Engineer: The target is a transthyretin-like family protein from Rhabditomorpha, possibly one domain of it: MKTVCLLLGCVLVGVNAKMQNITVKGTTICNKKRLGGVTVELWEKDTLDPNDLLASVSTSSEGEFLVKGGQNEFGSIEPFIRVIHTCNVKKSKCKRVSEYEIPKSKINGVYNMTFVTLDIHSAVDSEKC

The starting design is a 68-residue minibinder: GEIERRIRRLERRLQRIFQRLQRLERQLREAERSGASARRQAYLKRRVRDTKIEIEETQNRIAQLELA

Predicted starting complex, target first:
Amino acid sequence: MKTVCLLLGCVLVGVNAKMQNITVKGTTICNKKRLGGVTVELWEKDTLDPNDLLASVSTSSEGEFLVKGGQNEFGSIEPFIRVIHTCNVKKSKCKRVSEYEIPKSKINGVYNMTFVTLDIHSAVDSEKC
Amino acid sequence: GEIERRIRRLERRLQRIFQRLQRLERQLREAERSGASARRQAYLKRRVRDTKIEIEETQNRIAQLELA
């Protein structure tokens, strides 16, 4: 824990950068079947900086993933996952990008999503060709 | 059957949560456009994010029932 000097001198305000670890696990599902080979990216939103990619994995042949990443940051982070996949794409060259928010209460813990149903559009969902 | 009825109930709940998200997103856009206080904007952003999480959790419950 480091003392932070702000503005016009050293002030002990209790502000320090913390390692904030995010662990997300689950199983990707397409049309009631486990879907392997799906890319799962762990991201962090920051109002001051561009979004940061913290980690990336592919789901196993059984659709399972565990992605873990961390960042030193002042204040809280707003983590989310971005899932890049081909579930129900209109054309074989297309990919869908589905994003899922991670509860802040799960920072420094494990967010078990159990099933991530890709055939159902998430609140942030797009298809790119 | 009983599982099917539970799924339909969750699907109706999911529809209502999506409608709430749409209302919150409109309110946030209006607050941003009108220059509402930072506290008001932060509150709406928090509500939007929490509502998205509620959607995700409801979709997961439906999936659990379908895959049971």

How does it sit?

Analyst: Its second helix lies along the target. At one end, binder Arg49, Lys52 and Ile53 gather around target Glu101. In the middle, binder Glu56, Gln59 and Asn60 hydrogen-bond to the target's backbone. At the other end, binder Ala63, Gln64 and Leu67 surround target Phe115. These structures and all the effects we discuss are computed predictions about the interface, not measurements.

Engineer: With that as the template, what about p.Ala63Trp? The alanine rests against target Phe115.

Analyst: It is predicted to be very harmful. The binder has no reliable placement, probably because an indole cannot fit where a methyl group sat.

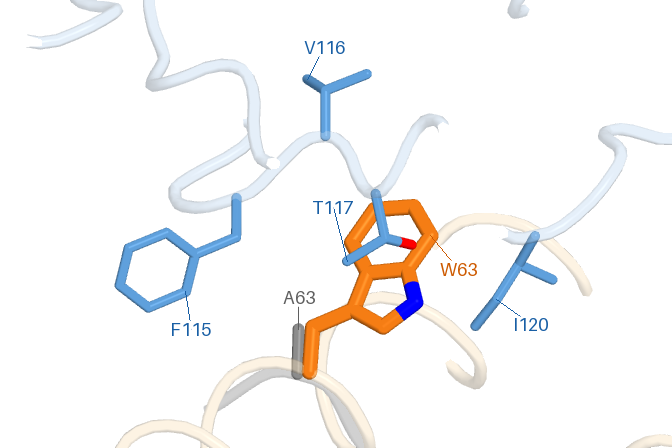
p.Ala63Trp overlaid on the template's pose, with the old side chain gray, the new one orange, and target residues including Phe115 and Thr117 blue. Only one of the repeated predictions is pictured each time, with dashes for its possible hydrogen bonds; the discussion ignores those that don't recur across predictions.

Engineer: And p.Asn60Leu? The asparagine hydrogen-bonds to the backbone of target Phe115.

Analyst: A large predicted loss, with no convincing bound arrangement. Leucine's side chain cannot hydrogen-bond, so it may cover a polar backbone group without satisfying it.

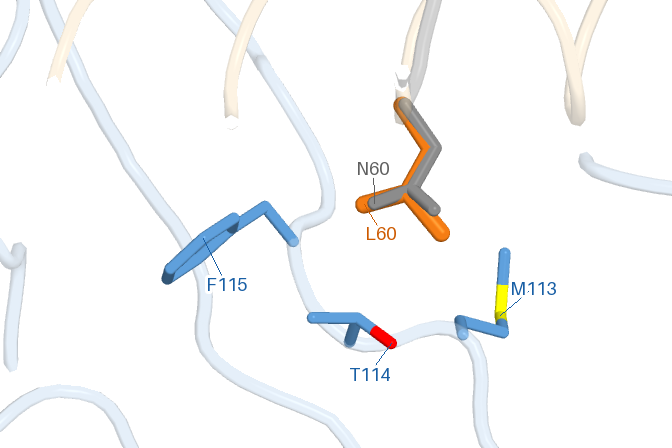
p.Asn60Leu overlaid on the template's pose beside target Met113, Thr114 and Phe115.

Engineer: What does p.Gln64Lys do, where glutamine lies against target Thr114 and Phe115?

Analyst: It is predicted to be neutral, so the template keeps glutamine. Lysine touches the same two residues, suggesting that either flexible chain can provide this contact.

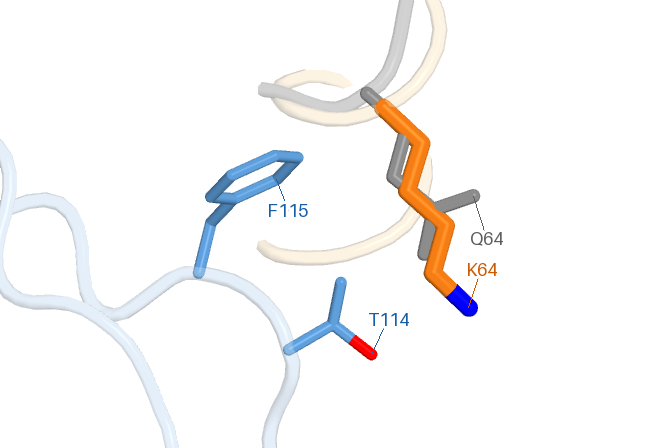
p.Gln64Lys beside target Thr114 and Phe115.

Engineer: Binder Leu67 touches target Ile29, Lys32 and Phe115. How does p.Leu67Val fare?

Analyst: It is expected to hurt. Valine reaches only Phe115, although binder Arg49 picks up target Glu78 elsewhere. The shorter side chain seems unable to span this patch.

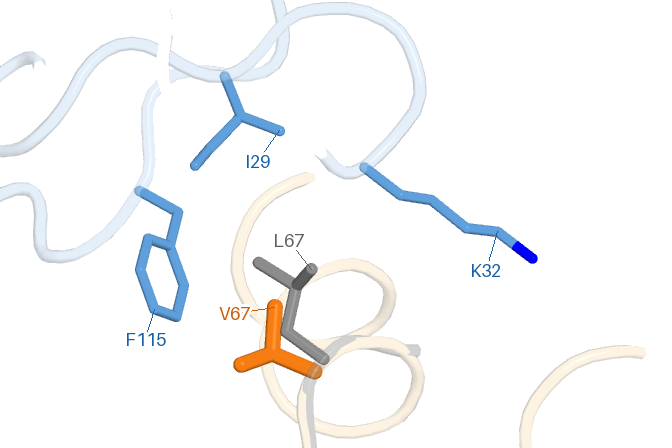
p.Leu67Val with target Ile29, Lys32 and Phe115.

Engineer: Take p.Gln64Tyr/p.Glu66Tyr. The glutamine meets target Thr114 and Phe115, while the glutamate only grazes target Lys32.

Analyst: The pair is predicted to impair binding. Binder Tyr66 settles against Lys32, but Tyr64 keeps only Phe115. Losing target Thr114 may contribute, though neither change is isolated.

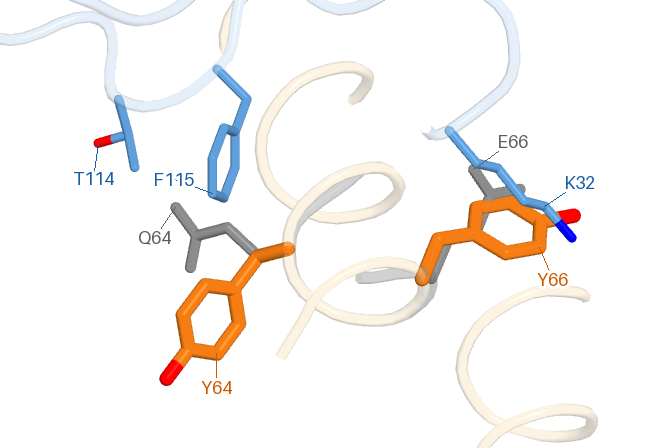
p.Gln64Tyr/p.Glu66Tyr with target Lys32, Thr114 and Phe115.

Engineer: What about p.Lys52Glu? That lysine lies against target Glu101 and Ala123.

Analyst: It is predicted to be strongly deleterious, and the binder's position becomes uncertain. Placing a negative charge beside Glu101 probably causes repulsion.

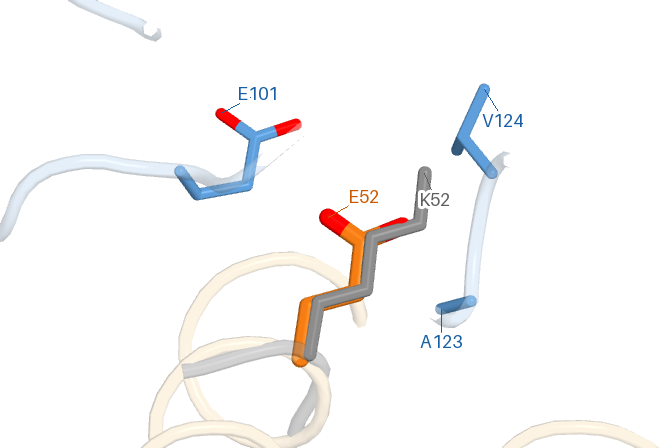
p.Lys52Glu overlaid on the template's pose near target Glu101 and Ala123.

Engineer: And p.Glu66Lys, at the glutamate that brushes target Lys32?

Analyst: A large predicted loss, leaving no dependable binding mode. So faint a contact hardly explains it, though repulsion between the two lysines is possible.

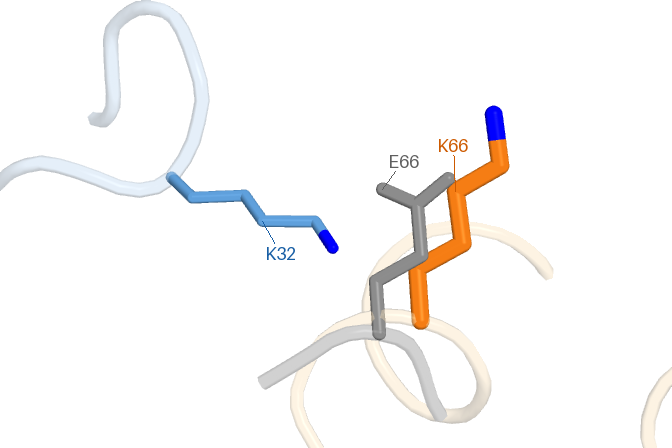
p.Glu66Lys near target Lys32.

Engineer: How about p.Asn60Ser, replacing the asparagine bonded to target Phe115's backbone?

Analyst: It is predicted to be beneficial, and this candidate becomes the template. Serine hydrogen-bonds to the backbones of both target Met113 and Phe115. Taken with the leucine result, that suggests a close-fitting site suited to a small polar group.

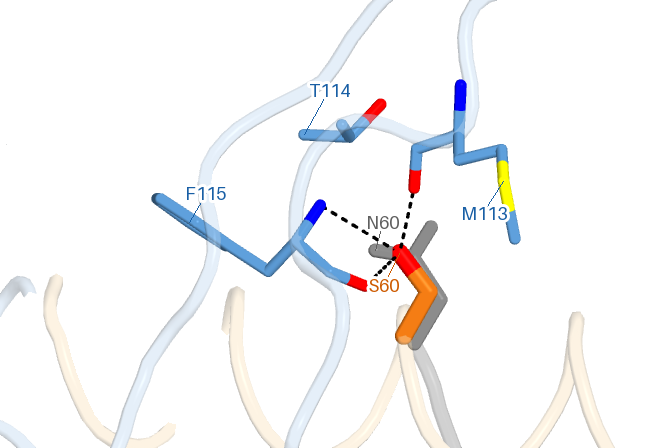
p.Asn60Ser beside target Met113, Thr114 and Phe115.

Engineer: Binder Ile53 sits against target Glu101 and Pro103. What happens with p.Ile53Tyr?

Analyst: It is expected to hurt badly. No trustworthy complex emerges, perhaps because the long aromatic side chain crowds the target around Pro103.

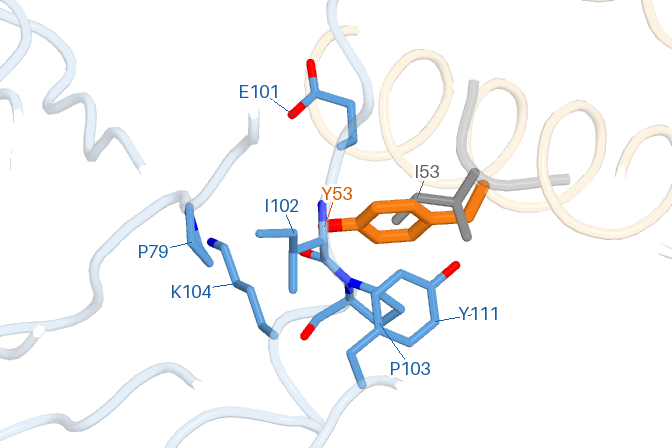
p.Ile53Tyr overlaid on the template's pose near target Glu101, Pro103 and Tyr111.

Engineer: And p.Gln59Arg? In this template, the glutamine just rests on target Ile120.

Analyst: A predicted gain, carried into the template. Arginine keeps Ile120 and restores a hydrogen bond to target His121's backbone that the starting design had. Its long stem and donor-rich tip probably suit both jobs. Meanwhile, binder Lys52 loses its contact with target Glu101, and binder Glu56 its bond to that residue's backbone.

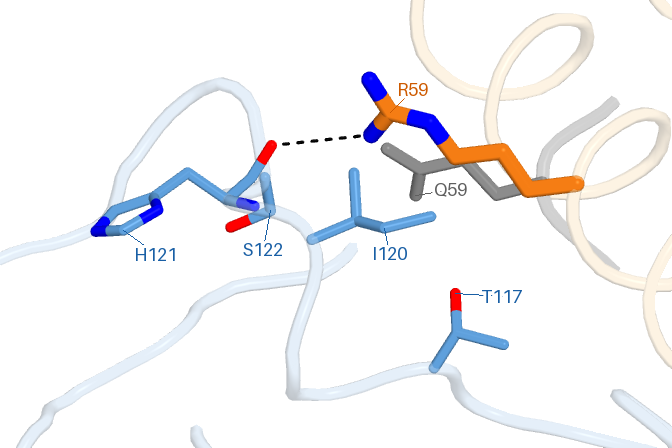
p.Gln59Arg with target Ile120 and His121.

Engineer: What about p.Arg59Glu, replacing that arginine on target Ile120 and His121?

Analyst: It is predicted to be very harmful, with no clear placement for the binder. Glutamate cannot donate a hydrogen bond to a backbone carbonyl, and its charge may sit poorly against Ile120.

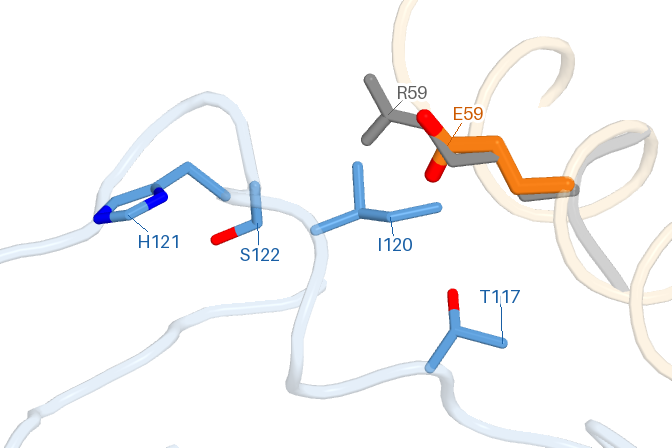
p.Arg59Glu overlaid on the template's pose near target Ile120 and His121.

Engineer: How does p.Ile53Tyr fare with binder Arg59 in place? The isoleucine still touches target Glu101 and Pro103.

Analyst: Again a large predicted loss, and again the docking is unresolved. The repeat supports the idea that tyrosine is too bulky here.

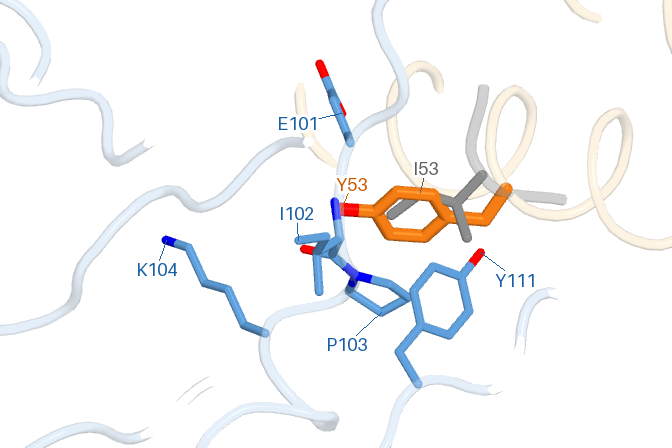
p.Ile53Tyr with target Glu101, Pro103 and Tyr111.

Engineer: Consider p.Glu57Thr/p.Ala63Ser. The glutamate now hydrogen-bonds to target Tyr111, and the alanine meets target Phe115.

Analyst: Together they are predicted to be strongly deleterious. Serine keeps Phe115 and adds a hydrogen bond to target Thr117, but threonine scarcely reaches Tyr111. The lost Tyr111 bond may be the cost, or a hydroxyl may suit binder position 63 poorly; this candidate cannot separate the two.

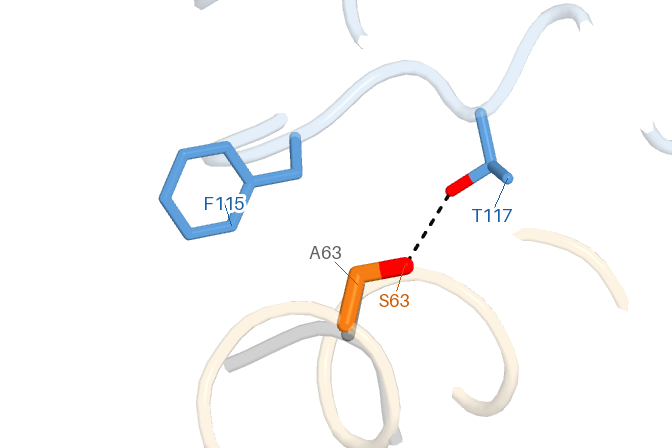
The p.Ala63Ser change beside target Phe115 and Thr117.

Engineer: And p.Lys52Arg/p.Glu56Tyr? The lysine currently touches target Ala123, and the glutamate target Tyr100.

Analyst: The pair is predicted to improve binding, and both enter the template. Arginine keeps Ala123 and lies against target Glu101, forming a salt bridge. Tyrosine contacts target Tyr100 and Ser122 and hydrogen-bonds to Ala123's backbone. Binder Arg49 gives up its own salt bridge to Glu101 and meets target Lys104. Either the new charge pairing or the ring's broader contact could be responsible.

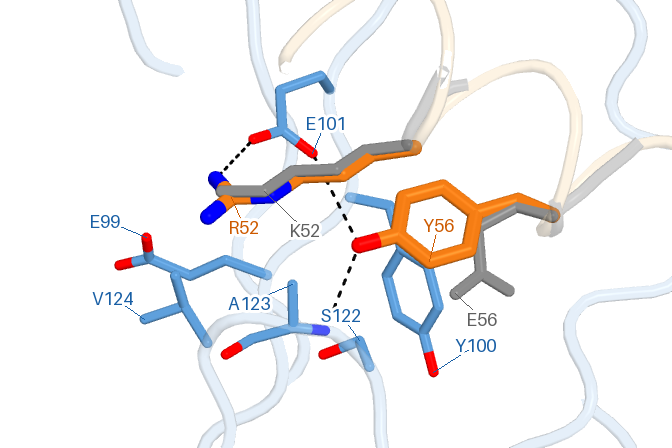
p.Lys52Arg/p.Glu56Tyr with target Tyr100, Glu101, Ser122 and Ala123.

Engineer: What does p.Tyr56Gln do, given that tyrosine's contacts with target Tyr100, Ser122 and Ala123?

Analyst: It is predicted to be harmful. Glutamine keeps Tyr100 and hydrogen-bonds to target Tyr111 and the Glu101 backbone, but loses Ser122 and Ala123. Binder Arg49 trades target Lys104 for its Glu101 salt bridge again. The tyrosine seems to contribute in its own right, offering something the replacement bonds do not make up for.

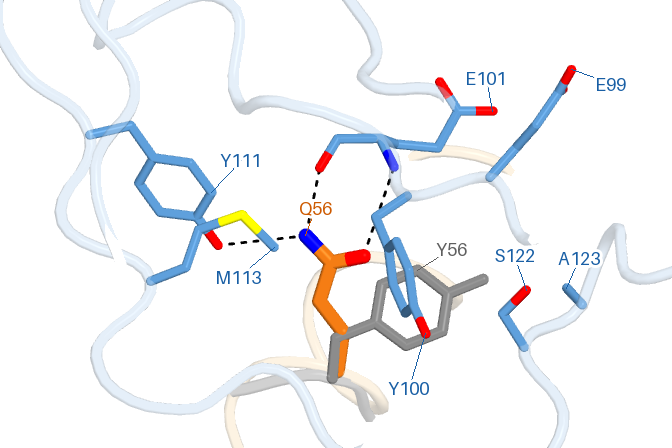
p.Tyr56Gln with target Tyr100, Glu101, Tyr111, Ser122 and Ala123.

Engineer: And p.Arg59Phe? The arginine lies on target Ile120 and bonds to the His121 backbone.

Analyst: It is predicted to be harmless, without a gain, so arginine stays. Phenylalanine keeps Ile120 but lacks the hydrogen bond. Elsewhere, binder Glu66 gains a salt bridge with target Lys32, and binder Glu57 loses its packing against target Tyr111. Nonpolar contact or the new bridge may offset those losses.

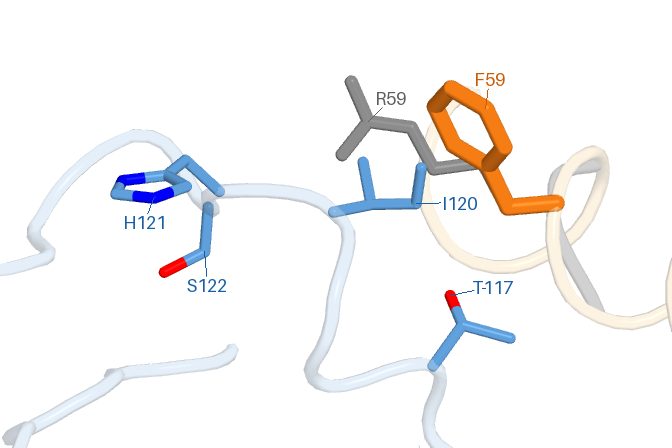
p.Arg59Phe beside target Ile120 and His121.

Engineer: How about p.Leu67Ile, where leucine spans target Ile29, Lys32 and Phe115?

Analyst: The prediction is neutral, and the template retains leucine. Isoleucine holds all three contacts, apparently supplying the reach that valine lacks.

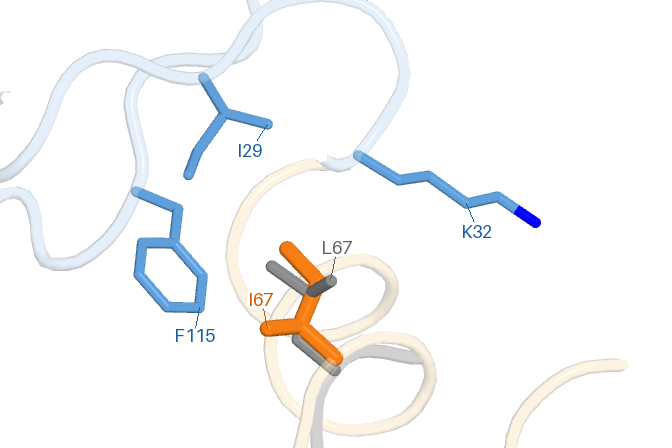
p.Leu67Ile with target Ile29, Lys32 and Phe115.

Engineer: What of p.Glu57Lys/p.Leu67Arg? The glutamate lies against target Tyr111 and hydrogen-bonds to it, and the leucine covers target Ile29, Lys32 and Phe115.

Analyst: A large predicted loss, with no well-defined complex. Lysine may disrupt the Tyr111 bond, while arginine would bring positive charge to a mostly nonpolar patch beside Lys32. Either or both could be at fault.

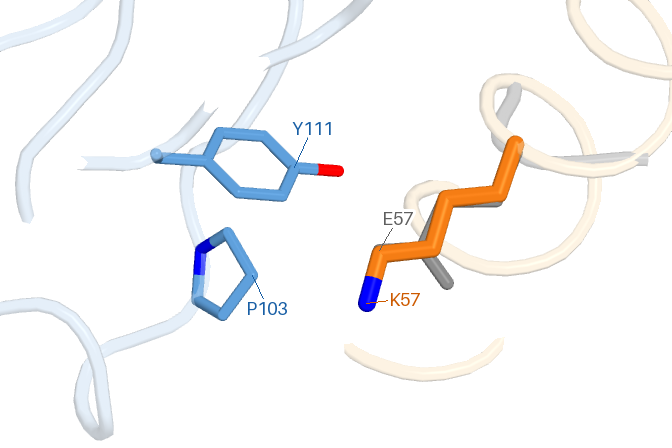
The p.Glu57Lys change overlaid on the template's pose near target Pro103 and Tyr111.

Engineer: Which design comes out best overall?

Analyst: The one carrying p.Lys52Arg/p.Glu56Tyr/p.Gln59Arg/p.Asn60Ser. It is a large predicted gain over the start, and its interface is modelled with confidence.

Its sequence is: GEIERRIRRLERRLQRIFQRLQRLERQLREAERSGASARRQAYLKRRVRDTRIEIYETRSRIAQLELA

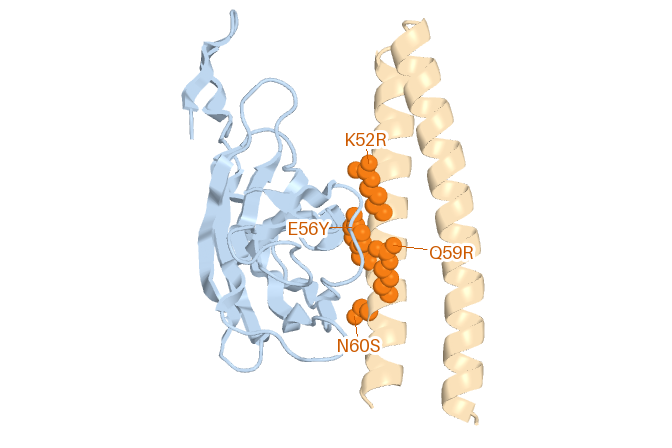
The whole final complex, with the target pale blue, the binder pale orange, and side chains that differ from the start as orange spheres.

Engineer: So what does this target want from a binder?

Analyst: The predictions favor a helix that bonds to the target's exposed backbone in the middle and fits closely at both ends. In the middle, they favor a small polar serine at binder position 60, facing the backbone of target Met113 and Phe115, and tyrosine at 56, reaching target Tyr100, Ser122 and Ala123. Binder position 59 takes arginine or phenylalanine against target Ile120.

At one end, binder Arg49, Arg52 and Ile53 surround target Glu101, with positive charge favored at 52 and a compact hydrophobic side chain at 53. At the other, target Phe115 is best met by alanine at binder position 63, glutamine or lysine at 64, and leucine or isoleucine at 67. Binder Glu57, bonded to target Tyr111, looks worth keeping, though that evidence comes only from paired changes.

On the binder, the predictions argue against large aromatics at 53 and 63, negative charge at 52 and 59, leucine at 60, lysine at 66, and a side chain as short as valine at 67.